# Mutating a minibinder against a Pseudomonas helix-turn-helix protein

The binder covers a mostly helical surface on a helix-turn-helix protein from Pseudomonas. Nonpolar side chains lie among polar and charged ones, and neighboring loops offer exposed backbone.

Target sequence: MNEFFPIECADSLHAIGALVKSRRLQNRQRQKDLAASLTISERTVRKIEAGDPSVELRSFMLVLWQLGLTQEVFQSRQQIEASSLASVQAPRKARVRLAGAKGDF

Starting binder: SKKLQELIDKVLAESEEALKEVKKQAKTKEEAQRMSEEAMNRLFEDFLKEILEATLKGEIKRITVASVIKTYHKMNQMLFNFVNNFN

Every structure and outcome here is computed by prediction, and none is measured. Each design is compared with the parent, the best binder up to that point. Mutations always refer to the binder.

## F44W/E45S

In binder helix 2, F44 rests against target F74, while E45 has no steady partner. What do a larger ring and a small polar neighbor do?

Result: The design ranks about the same, and the parent stays. W44 still meets target F74, and S45 grazes target Q71. Binder L48 and I51 gain nonpolar contacts, without evident benefit.

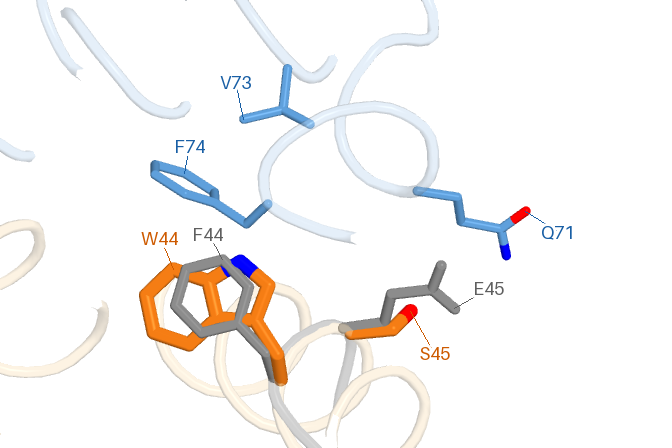
F44W/E45S, with the old binder laid onto the new pose: old side chains are gray, new ones orange, and target Q71, V73 and F74 blue. These views use one predicted model apiece and draw its polar contacts as dashes; the description keeps to bonds found in a majority of the models.

## A66Y

A66, in binder helix 3, touches target F5 and P53 and forms a backbone hydrogen bond with the latter. How does tyrosine fare here?

Result: It ranks worse. No reliable binding pose emerges, so crowding by the ring is only an inference.

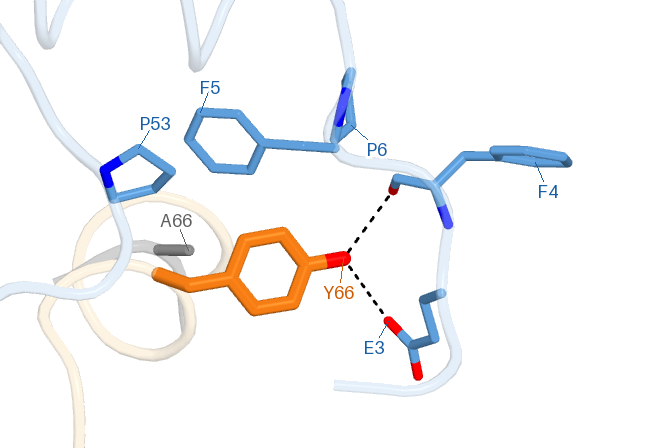
A66Y beside target F4, F5, P6 and P53.

## A66L/H73Q

A66 faces target F5 and P53. Farther along helix 3, H73 contacts target E8 and C9 and hydrogen-bonds to target S12 and R77. What if both change?

Result: The pair ranks worse. The binder cannot be placed with confidence, and neither mutation can be blamed alone.

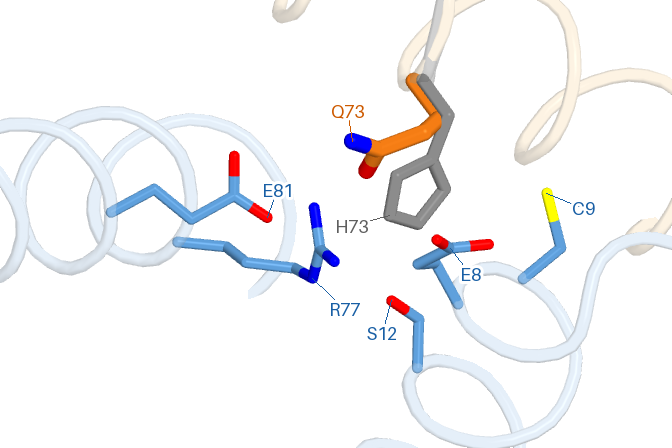
H73Q, laid onto the earlier design's pose, near target E8, C9, S12 and R77.

## E45M

E45 makes no lasting contact with the target. What happens when flexible, nonpolar methionine replaces its charge?

Result: This design ranks better and becomes the parent. M45 reaches target T70 and F74, binder L48 and L52 meet target M61, and binder H73 hydrogen-bonds to the backbone of target E8. Helix 2 may sit more snugly, at least in this sequence background.

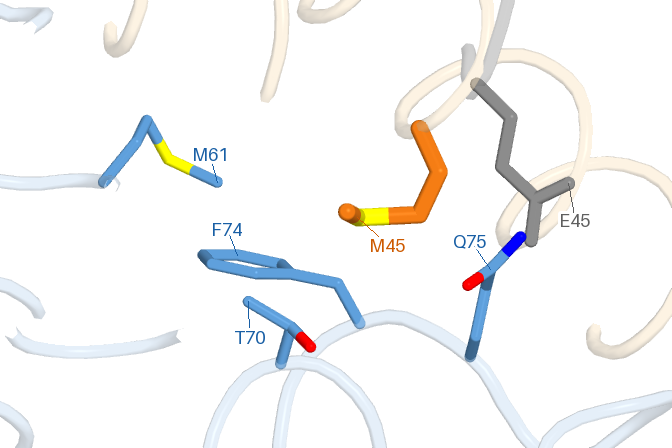
E45M with target M61, T70, F74 and Q75.

## Y72H

Y72, in helix 3, leans on target F74. How does a smaller, more polar ring compare?

Result: Histidine ranks better and is carried forward. H72 still meets target F74. Binder N41 now touches target Q75 and hydrogen-bonds to the backbone of target S76, and binder L52 reaches target W65. Meanwhile, binder M45 loosens from target F74, and binder H73 loses its hydrogen bonds to target E8 and S12. The smaller ring perhaps lets the helices resettle favorably.

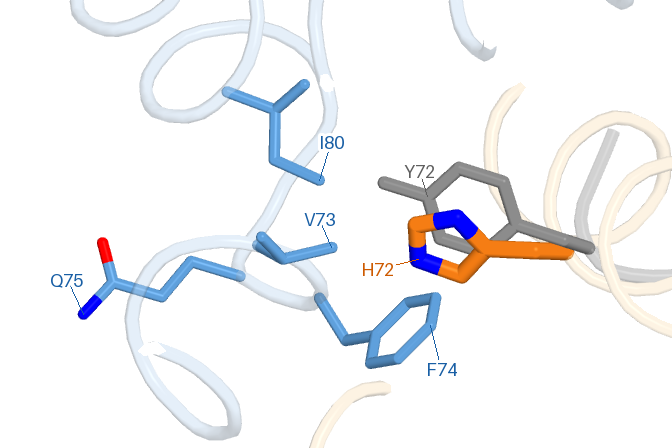
Y72H alongside target V73, F74, Q75 and I80.

## H73K

In this parent, H73 lies against target E8 and C9. What does a long, positively charged side chain do there?

Result: The design ranks worse. K73 keeps those neighbors and adds a hydrogen bond to target S12, so the contacts do not explain the decline.

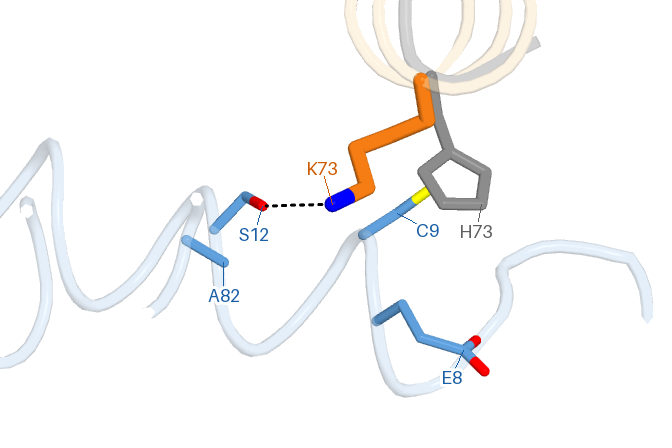
H73K near target E8, C9 and S12.

## H73L

What if nonpolar leucine takes the place of H73 beside target E8 and C9?

Result: Leucine also ranks worse, although it touches the same residues. Together with the lysine outcome, this suggests that histidine's flat, polar ring suits the spot.

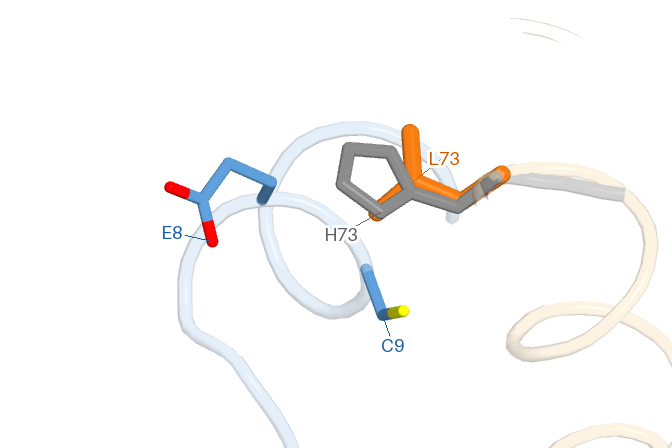
H73L with target E8 and C9.

## V68Y

V68, in helix 3, contacts target L57. How does a large aromatic side chain compare with compact valine?

Result: It ranks worse. Y68 keeps target L57 and reaches target F74, but binder L52 loses target W65. The added bulk may disturb the seating of helix 2.

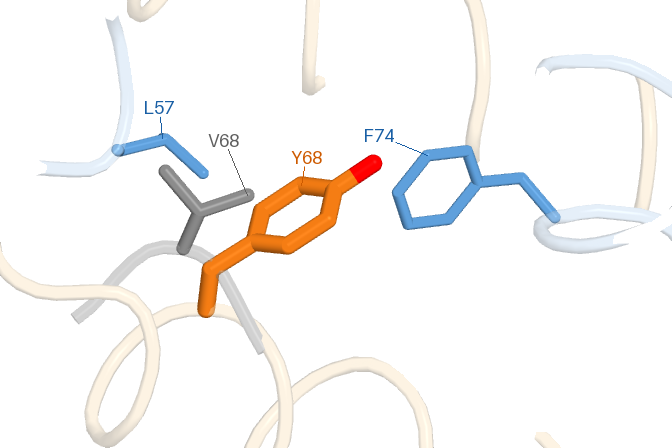
V68Y with target L57 and F74.

## A66Y with M45 and H72 present

A66 still sits against target F5 and P53. What does tyrosine do in the current parent?

Result: Again the design ranks worse. This time a pose is predicted, with both contacts and the backbone bond to target P53 intact. Strain from fitting the ring is possible, though the contacts do not show it.

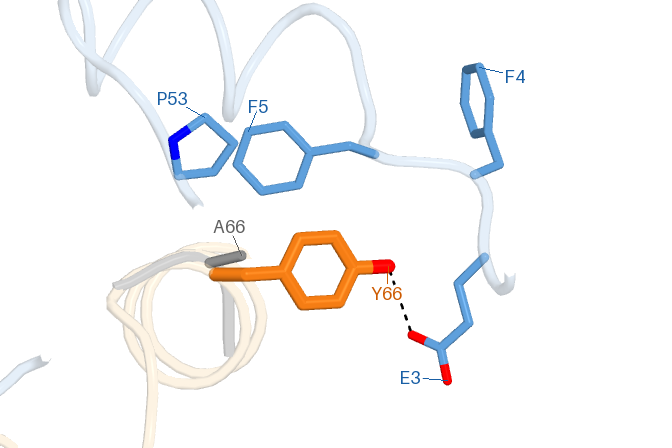
A66Y near target E3, F4, F5 and P53.

## L56E/T64P

L56, in helix 2, has no steady target partner, and T64, in the loop before helix 3, touches target S54. What follows from adding a charge and a proline?

Result: The pair ranks better, and both mutations enter the parent. Binder E56 forms a salt bridge with target R58, while P64 brushes target P53, S54 and V55. Binder I51 gains contact with target L57, and binder V65 with target P53. Charge pairing or a stiffer loop could contribute, but neither mutation is tested alone.

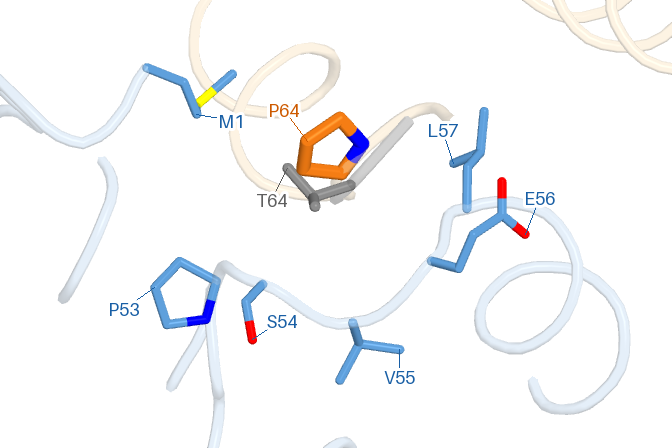
T64P beside target P53, S54, V55 and L57.

## M40S

M40, in helix 2, lightly touches target S76. What does shortening it to serine do?

Result: The ranking is essentially unchanged, and M40 stays. S40 has no steady target contact. The salt bridge from binder E56 to target R58 also disappears, suggesting that it is not essential.

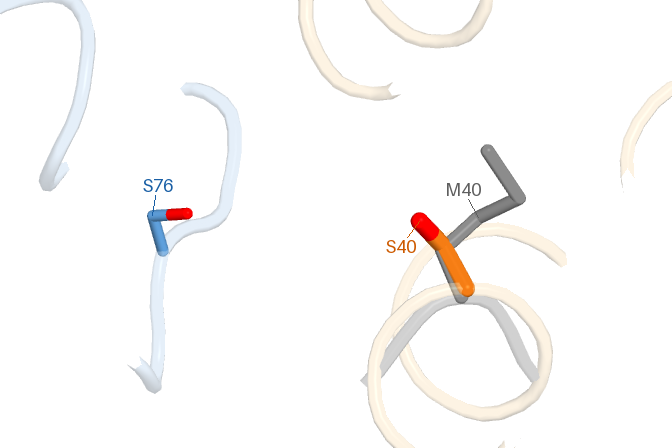
M40S near target S76.

## F80S

F80, in helix 3, makes no consistent target contact. How does serine compare?

Result: The design ranks about level with the parent, which is kept. S80 only skims target R77, so this position is probably peripheral.

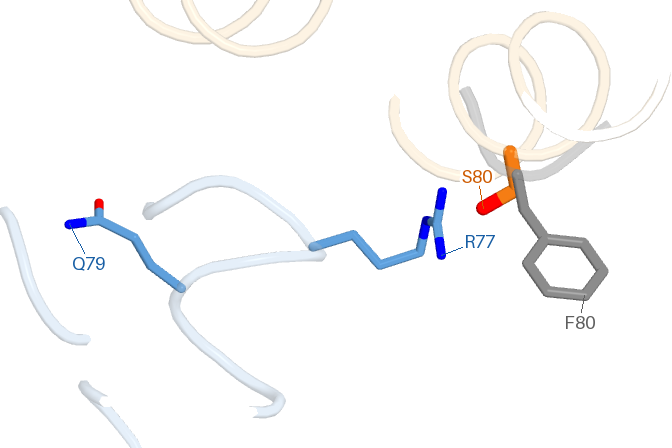
F80S with target R77 and Q79.

## A66E

The methyl group of A66 lies against target F5 and P53. What happens with a negatively charged side chain?

Result: Glutamate ranks far worse. The local contacts persist, binder P64 settles against target S54, and binder V65 adds a backbone bond to target P53. Placing a larger, charged group among nonpolar rings may outweigh those gains.

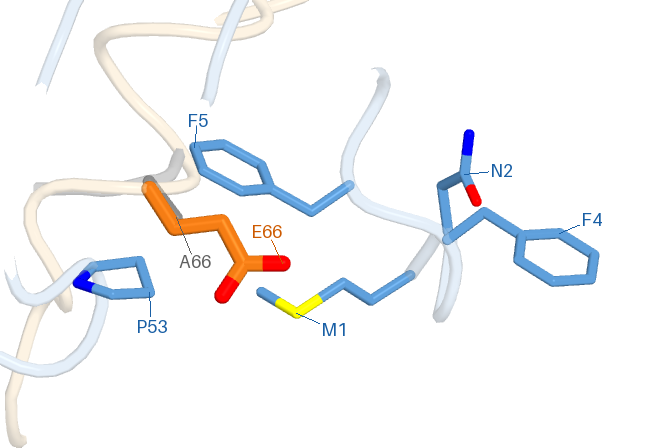
A66E among target M1, F4, F5 and P53.

## A66V

How does valine, nonpolar like A66 but branched, fare against target F5 and P53?

Result: It too ranks far worse. V66 retains alanine's contacts, but binder I69 and K70 lose target F5, with K70 gaining target C9. Branching next to the backbone may push F5 away from helix 3. Every replacement tried here is consistent with a tight space.

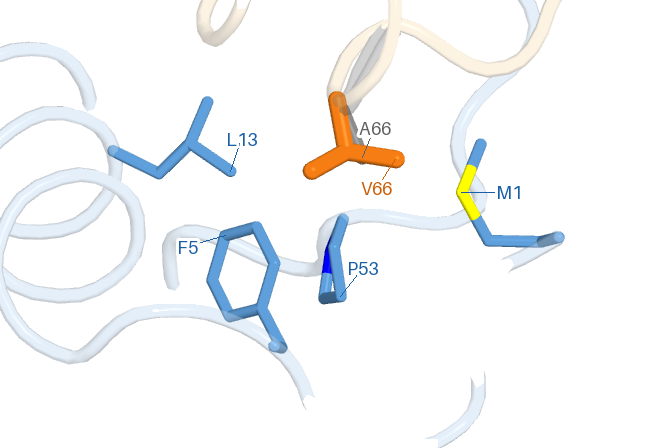
A66V with target M1, F5, L13 and P53.

## I51L

I51, in helix 2, rests on target L57. What comes of moving the side chain's branch while keeping its size?

Result: Leucine ranks better and joins the parent. L51 touches the same target residue, so the contacts offer no explanation. A closer fit or leucine's greater preference for helices is plausible.

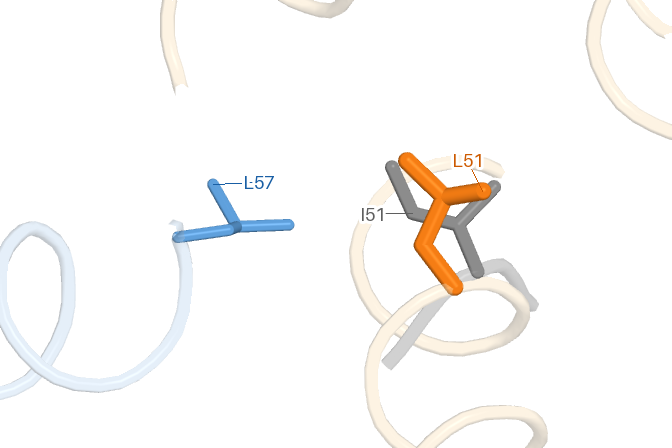
I51L beside target L57.

## M45E

M45 now only grazes target T70 and F74. What happens when glutamate returns?

Result: The design ranks about the same, so M45 remains. E45 has no steady partner, while binder L79 gains contact with target R77. Methionine's earlier advantage seems to depend on the surrounding sequence.

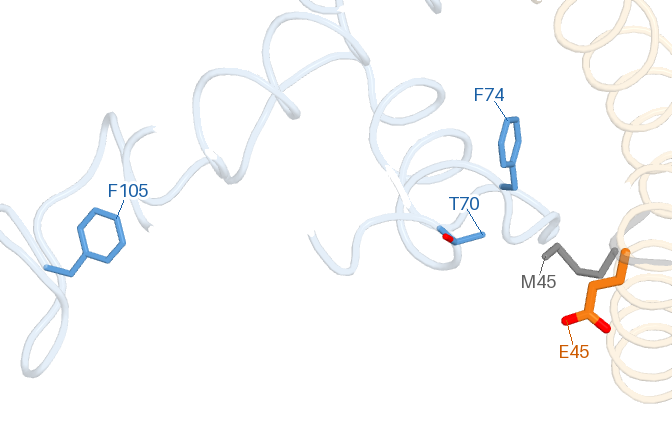
M45E with target T70, F74 and F105.

## What the predictions favor

The best design carries E45M/I51L/L56E/T64P/Y72H. It ranks far better than the start, and its interface is predicted with confidence.

Final binder: SKKLQELIDKVLAESEEALKEVKKQAKTKEEAQRMSEEAMNRLFMDFLKELLEATEKGEIKRIPVASVIKTHHKMNQMLFNFVNNFN

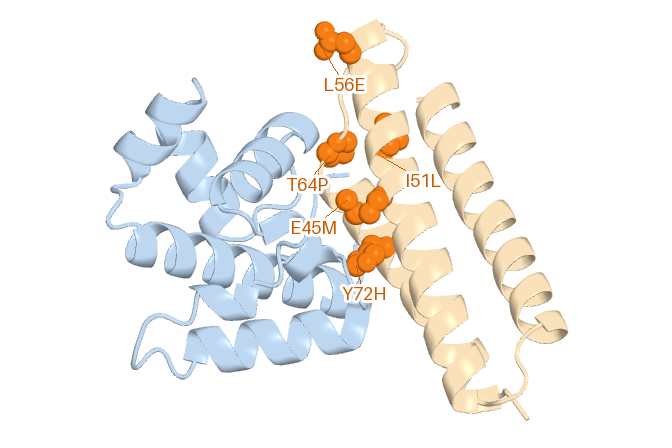
The final complex, with the target pale blue, the binder pale orange and side chains that differ from the start as orange spheres.

The predictions favor a binder whose backbone pairs with the target's: binder I63, V65 and A66 hydrogen-bond to target L57, V55 and P53, respectively. Nonpolar side chains surround this anchor. Binder L51, L52 and V68 cover target L57, binder F44, L48 and I69 gather around target F74, and binder V65 meets target L13 and F60.

Polar groups complete the interface. Binder N41 and R62 hydrogen-bond to the target backbone at S76 and S54, respectively. Histidine is preferred at binder position 72, beside target F74 and R77, and at 73, beside target E8 and C9. Binder E56 and P64 are favored as a pair, while positions 40 and 80 tolerate serine.

Above all, the predictions favor keeping alanine at binder position 66 and avoiding bulk, branching or charge there. They also disfavor tyrosine at 68 and lysine or leucine at 73, even where the replacement adds a contact.